User: How can a binder grip a site made of an exposed strand rich in lysine and arginine, beside a helix bearing glutamates? The target is a PepSY domain-containing protein from Pseudomonadota, and the binder is an 88-residue minibinder.

Target sequence: MNRLTTAAVLLAALLGTNSAFAEDRCNVPVAEWQPSEALQQKLETEGWKIKRIKSDDGCYEVYAIDPRGDRVEAYFDPRSFKMIKQKIDD

Starting binder: GNIESFNFRILPGKGVVEFILKDEKGDLYVVPIPIKEAKKALELIEEEALKEALEFGDEEFAEVVKKFFKENPEEVEKKREEVLKKLQ

The predicted pose of the binder on its target:
């Protein structure tokens, strides 16, 4: 007699549910931000040459020369000072 | 943004005076001027801000610095005098 198997359901779940790449990484209320001067001091201690620190979209965006001598745009969490991402700007 | 503080620090080991502007959001704009040229600091700050704008594609940097200098001549002159006094 006929047996029906419904294996197709698993394929849709694998393709459509992962949104990790759309994650907002700097969602810190302004009241919880550390001062930009503290970020400047931390990065200068690490060998960065800071040109600008800008508040952008919930992050600190830093324009600088990094310790390797590369021109970079880097984004930092304003509470933890963890670097979120970095773009080397040639 | 509106600049709320304008300060400087002298870094002899690096041979510069750094001028530091901070706006109402806490954004920082750092302009290094060679110590041996510090008597011309006002004229050089705008040139250095233009270099930062071109180098990093940061068009706002030069406009912020230029606007502050144009709108606050007394504070700028006061800082110039403070720098010169400390470098004597």

Model: It has to satisfy the strand's backbone while accommodating both kinds of charge. All structures and binding effects here are computed, not measured.

At the start, binder L28 and V30 form backbone hydrogen bonds with target I53 and K51. Binder R9 and K22 pair with E44 and E37 on the target helix, while acidic and aromatic binder side chains surround target K51 and R52.

User: Determine whether binding rises after K14R.

Model: Yes, it is predicted to rise. The binder's loop lysine has no lasting target contact, whereas arginine rests against target K49. Both are positive, so any benefit there presumably comes from packing by the longer side chain. Binder E18 also gains a hydrogen bond to target Q40. This variant becomes the current lead.

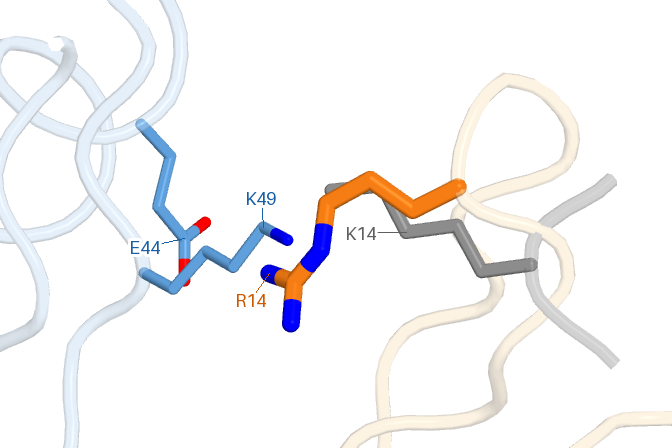
K14R is shown with target E44 and K49, with the old side chain gray, the new one orange and target residues blue. Here and below, any dashes link polar atoms that lie close in one sampled model; the discussion ignores those that don't recur across predictions.

User: After E60R, how well does this binder bind?

Model: Probably less well than the current lead, by prediction. E60, in the binder's second helix, forms a salt bridge with target R52, which arginine only grazes. Binder D58 also stops packing against R52, and binder E18 loses its bond to target Q40. Replacing attraction with repulsion is the likely cost, and the edit is dropped.

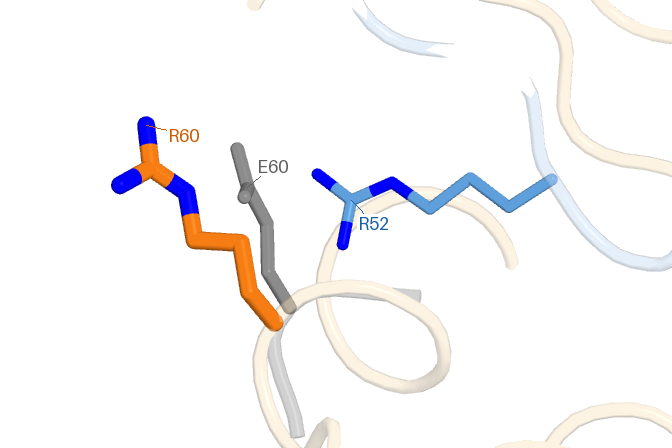
E60R is shown with target R52.

User: I wonder how K25I affects recognition of the target.

Model: Predicted recognition looks essentially the same. Binder K25, in a loop, hydrogen-bonds through its backbone to target S55, while isoleucine hardly reaches it. The bond from binder E18 to target Q40 goes too, suggesting that neither is essential. The current lead keeps K25.

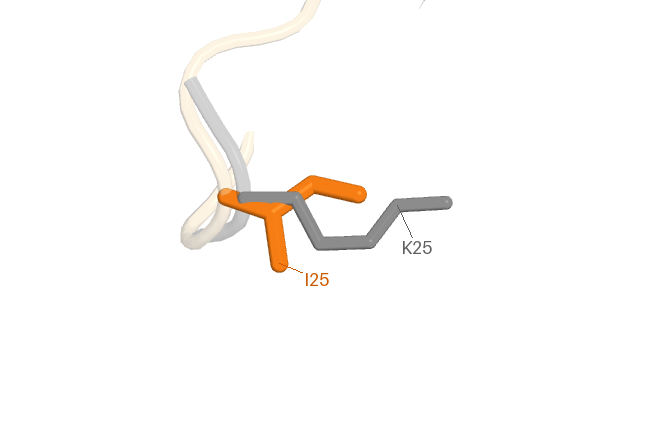
K25I is shown with no target residue near enough to draw.

User: Does E55T reduce binding to the target?

Model: Yes, it sharply reduces predicted binding. E55, in the binder's first helix, lies against target R71 and hydrogen-bonds to it through the backbone. Threonine is shorter, uncharged and less suited to helices, which may disturb that arrangement, but the variant cannot be placed reliably. E55 stays.

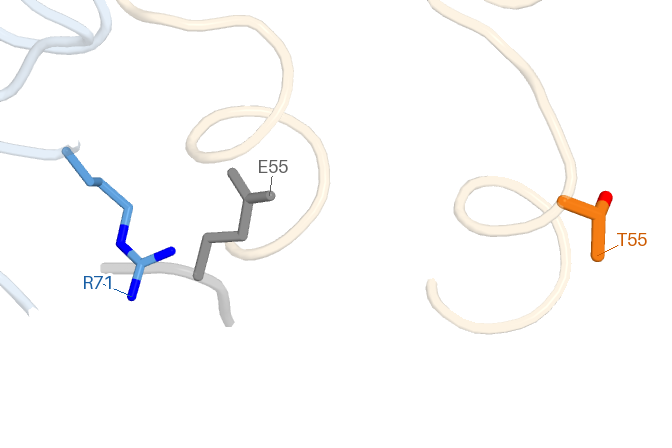
E55T is overlaid on the earlier design's pose beside target R71.

User: Determine whether binding rises after Y29E.

Model: No, it is predicted to fall steeply. Y29 sits between the binder's strand-pairing residues and lies against target R52. Glutamate could in principle pair with arginine, but no dependable pose emerges. Charge apparently cannot replace the broad ring, and the edit is discarded.

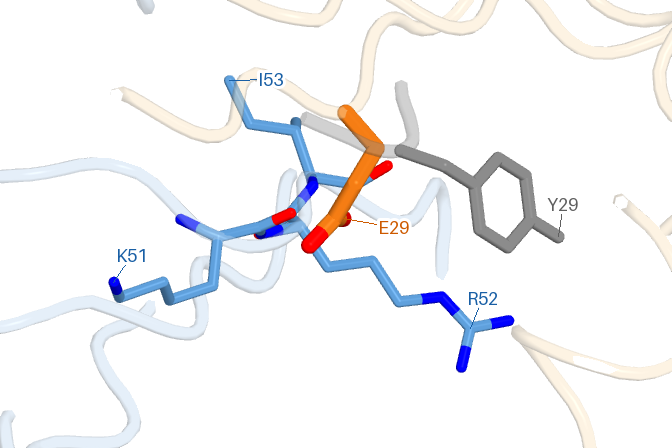
Y29E is overlaid on the earlier pose with target K51, R52 and I53.

User: After K22V/F56R, how well does this binder bind?

Model: It is expected to bind far less well, and its placement is uncertain. Valine cannot keep the salt bridge from binder K22 to target E37. Binder F56 nestles among target K51, Y63, A64 and R71, where arginine would meet like charges. Either edit could be responsible, and neither is kept.

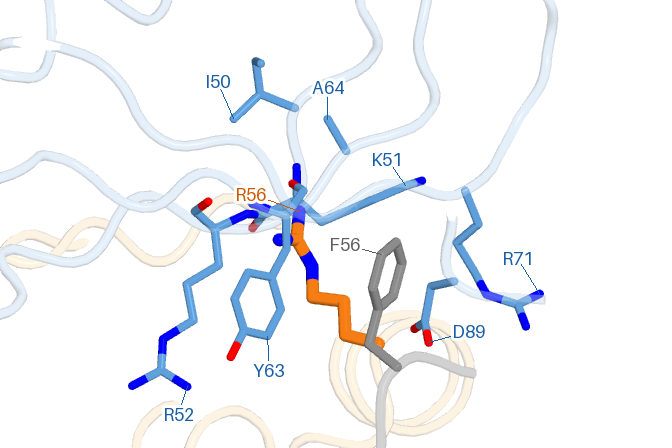
F56R is overlaid on the earlier pose among target residues including K51, Y63, A64 and R71.

User: Help me understand the effect of D27E/Y29E on recognition.

Model: Predicted recognition suffers greatly, with no trustworthy pose. Binder D27 touches target K54 and hydrogen-bonds to the side chain and backbone of target S55, a fit that a longer acid might spoil. Y29E is already very damaging alone, however, so this step says little about D27E. Both are dropped.

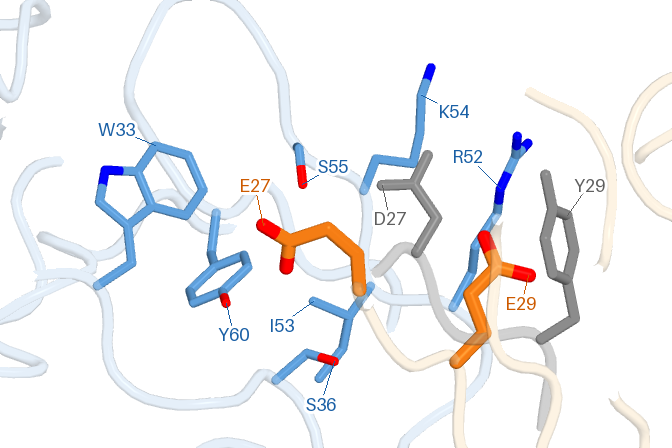
D27E/Y29E is overlaid on the earlier pose with target residues including R52, K54 and S55.

User: Does Y29Q reduce binding to the target?

Model: Yes, modelled binding drops a long way, and the new contacts are uncertain. Neutral glutamine fails as glutamate does, so negative charge alone cannot be the trouble. Losing the aromatic surface against target R52 would explain both results. Y29 stays.

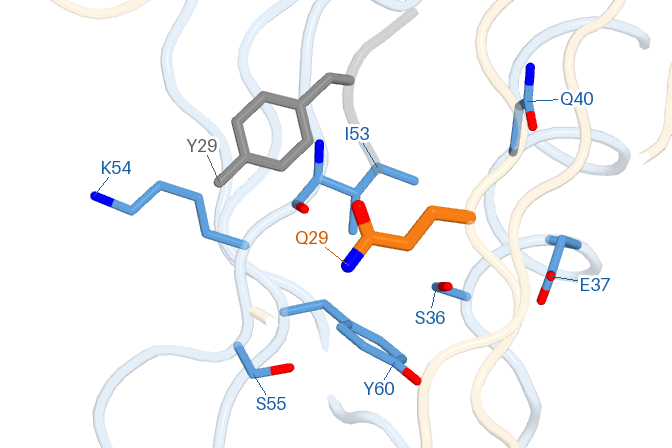
Y29Q is overlaid on the earlier pose with target residues including I53, K54 and S55.

User: Determine whether binding rises after L28H.

Model: No, it falls in the prediction. Binder L28 fits between target I53 on the strand and S36, E37 and Q40 on the helix. A flat, more polar histidine may fill that space poorly, though its position is too uncertain to tell. The current lead keeps leucine.

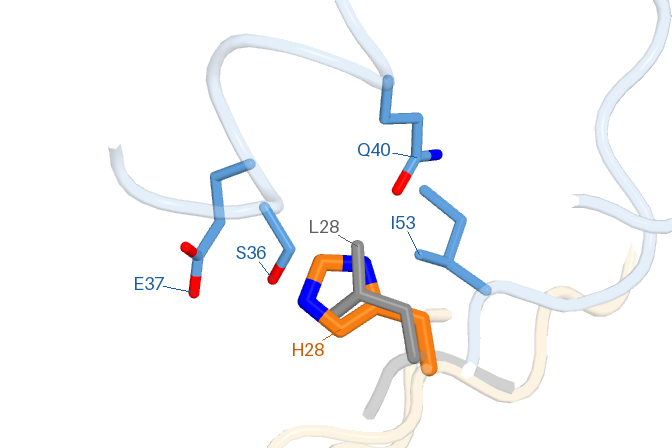
L28H is shown with target S36, E37, Q40 and I53.

User: After E47S, how well does this binder bind?

Model: The prediction is that it binds less well. E47, in the binder's first helix, has no stable contact with the target, and the variant has no reliable pose, so contacts do not explain this. Serine may weaken the helix. The edit is left behind.

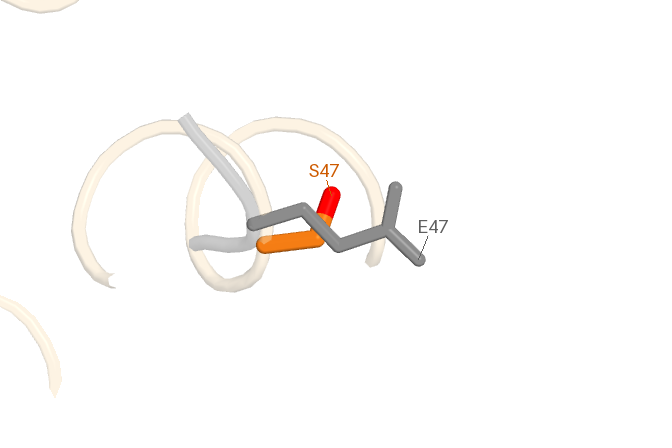
E47S is shown with no target residue within drawing range.

User: What does E52G do to recognition of the target?

Model: Predicted recognition improves. E52, in the binder's first helix, packs against target K51 and forms a salt bridge with it, while glycine makes no lasting contact. That loss does not account for the gain, but it suggests this salt bridge is dispensable. E52G joins K14R in the current lead.

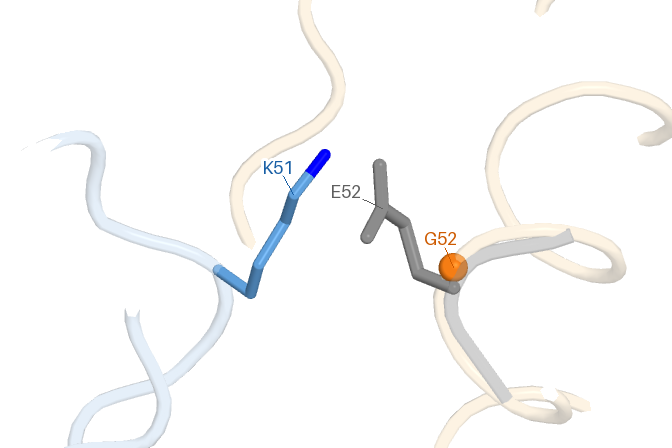
E52G is shown with target K51.

User: Does E43D reduce binding to the target?

Model: No, it increases computed binding. The edit shortens an acidic side chain in the binder's first helix. Neither version steadily touches the target, so the interface offers no explanation. E43D is carried forward.

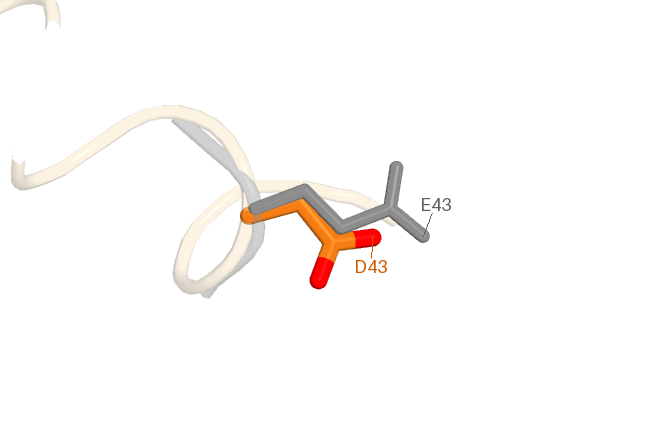
E43D is shown with no target residue close enough to include.

User: Determine whether binding rises after R80I.

Model: No, predicted binding falls sharply. Neither residue at this position in the binder's third helix holds a target contact. Binder E18 loses its bond to target Q40, but that also happens harmlessly with K25I, so the cause is unclear. The current lead is unchanged.

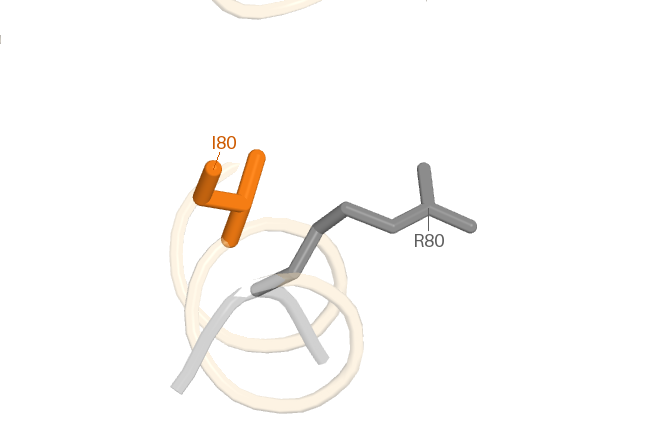
R80I is shown with no target residue near enough to draw.

User: After R9A, how well does this binder bind?

Model: Much less well, according to the prediction. In the current lead, R9 reaches from the binder's first strand to form a salt bridge with target E44 and a hydrogen bond with Q41. Alanine does neither. Binder E55 also loses its backbone bond to target R71, and binder F56 leaves target Y63 and A64, suggesting that R9 helps seat the whole binder. R9 stays.

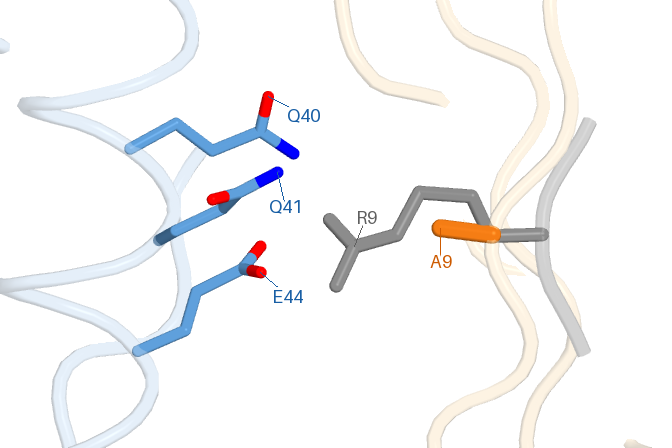
R9A is shown with target Q40, Q41 and E44.

User: I wonder how F8Y/R80I affects recognition.

Model: Recognition is predicted to improve. Binder positions 8, in the first strand, and 80 have no persistent target contact before or after. Since R80I alone does badly on the same background, F8Y appears to make the difference, perhaps through the binder's own fold. Whether it helps alone is unknown. Both edits enter the current lead.

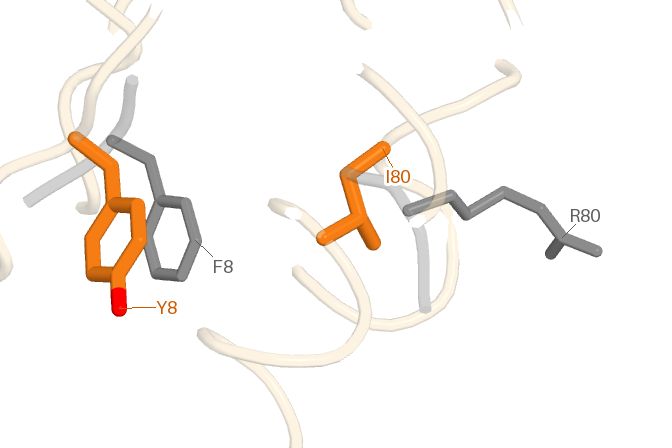
F8Y/R80I is shown with no target residue within drawing range.

User: Does R9T/D27M reduce binding to the target?

Model: Yes, it greatly reduces modelled binding. Threonine gives up the salt bridge to target E44. Methionine still touches target K54, but lacks the carboxylate that accepts hydrogen bonds from target S55. Both losses plausibly matter, though this step cannot separate them. Neither edit is kept.

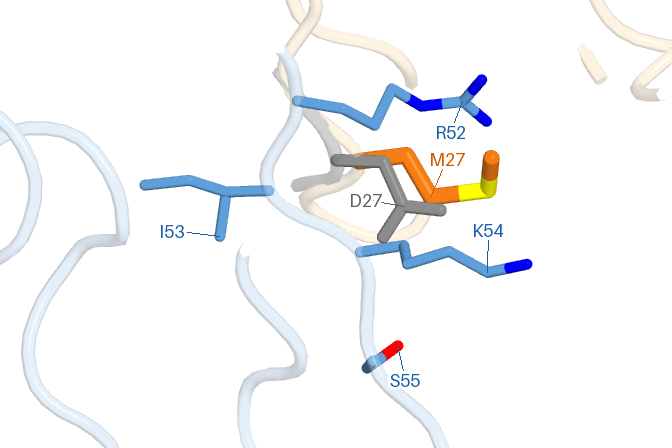
D27M is shown with target R52, I53, K54 and S55.

User: Determine whether binding rises after R9K/D27L.

Model: No, a large fall is predicted. Lysine keeps the salt bridge to target E44 and adds a hydrogen bond to Q41, while leucine touches target K54 but loses the bonds to S55. Binder F56 gains contact with target R52, but binder L28 stops packing against target Q40 and I53, and binder E55 loses its bond to target R71. The surviving salt bridge makes D27L the likelier cause, although no variant isolates it. Both edits are dropped.

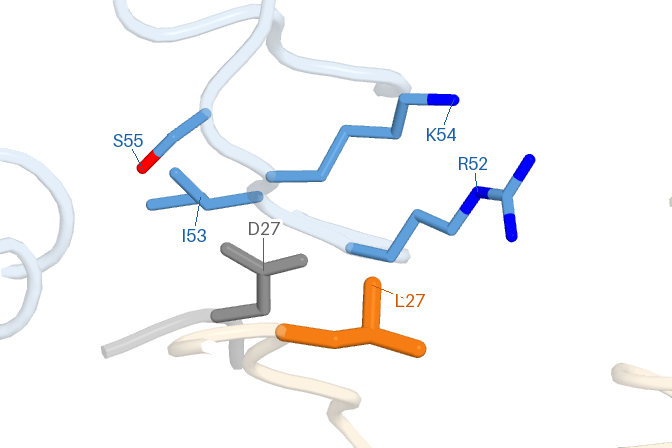
D27L is shown with target R52, I53, K54 and S55.

User: After K22Q/D58H, how well does this binder bind?

Model: It is expected to bind far less well. In the binder's second strand, glutamine trades the salt bridge with target E37 for hydrogen bonds to S36 and E37. At binder loop position 58, histidine keeps contact with target Y63 but loses the salt bridge to R52. Binder F61 also leaves R52, while binder E55 gains packing against target R71. The lost charge pairs probably outweigh these gains, in unknown shares. The current lead stands.

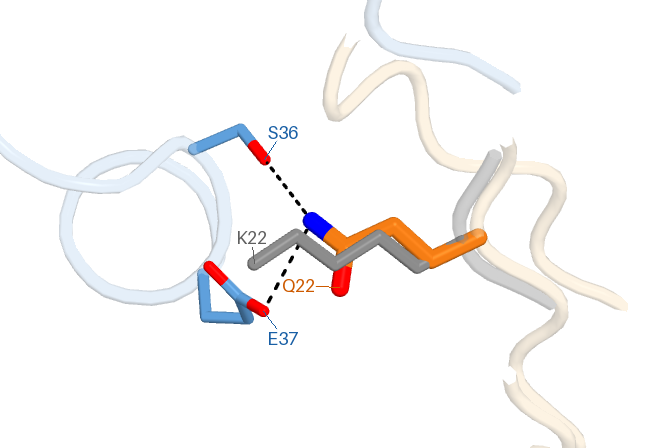
K22Q is shown with target S36 and E37.

User: Which design comes out best overall?

Model: The one carrying F8Y/K14R/E43D/E52G/R80I. Its predicted binding is far better than the starting design's, and its interface is modelled with confidence.

Final binder: GNIESFNYRILPGRGVVEFILKDEKGDLYVVPIPIKEAKKALDLIEEEALKGALEFGDEEFAEVVKKFFKENPEEVEKKIEEVLKKLQ

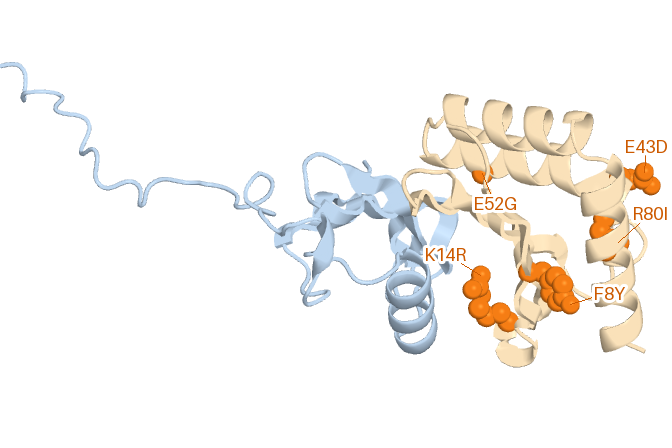
The final complex shows the target in pale blue and the binder in pale orange, with side chains that differ from the start as orange spheres.

User: What does this target want from a binder?

Model: The predictions favor a binder strand paired with target K51 and I53 through V30 and L28, with leucine's side chain tucked against the target helix. Alongside, they favor a short hydrogen-bond acceptor, binder D27, at target S55, and aromatic rings at binder Y29 and F56, against target R52 and the patch around target Y63.

Around that core, they favor complementary charges: binder R9 and K22 facing target E44 and E37, binder D58 and E60 facing target R52, and binder E55 beside target R71. Arginine at binder position 14 adds packing against target K49. The evidence for binder K22, D27, F56 and D58 comes only from paired edits.

They disfavor polar replacements for binder L28 or Y29, a positive residue at binder position 60, and stripping the charges that face the target helix. Yet glycine is preferred to a salt bridge at binder position 52, and positions away from the interface also matter, with I80 favored only in company with Y8.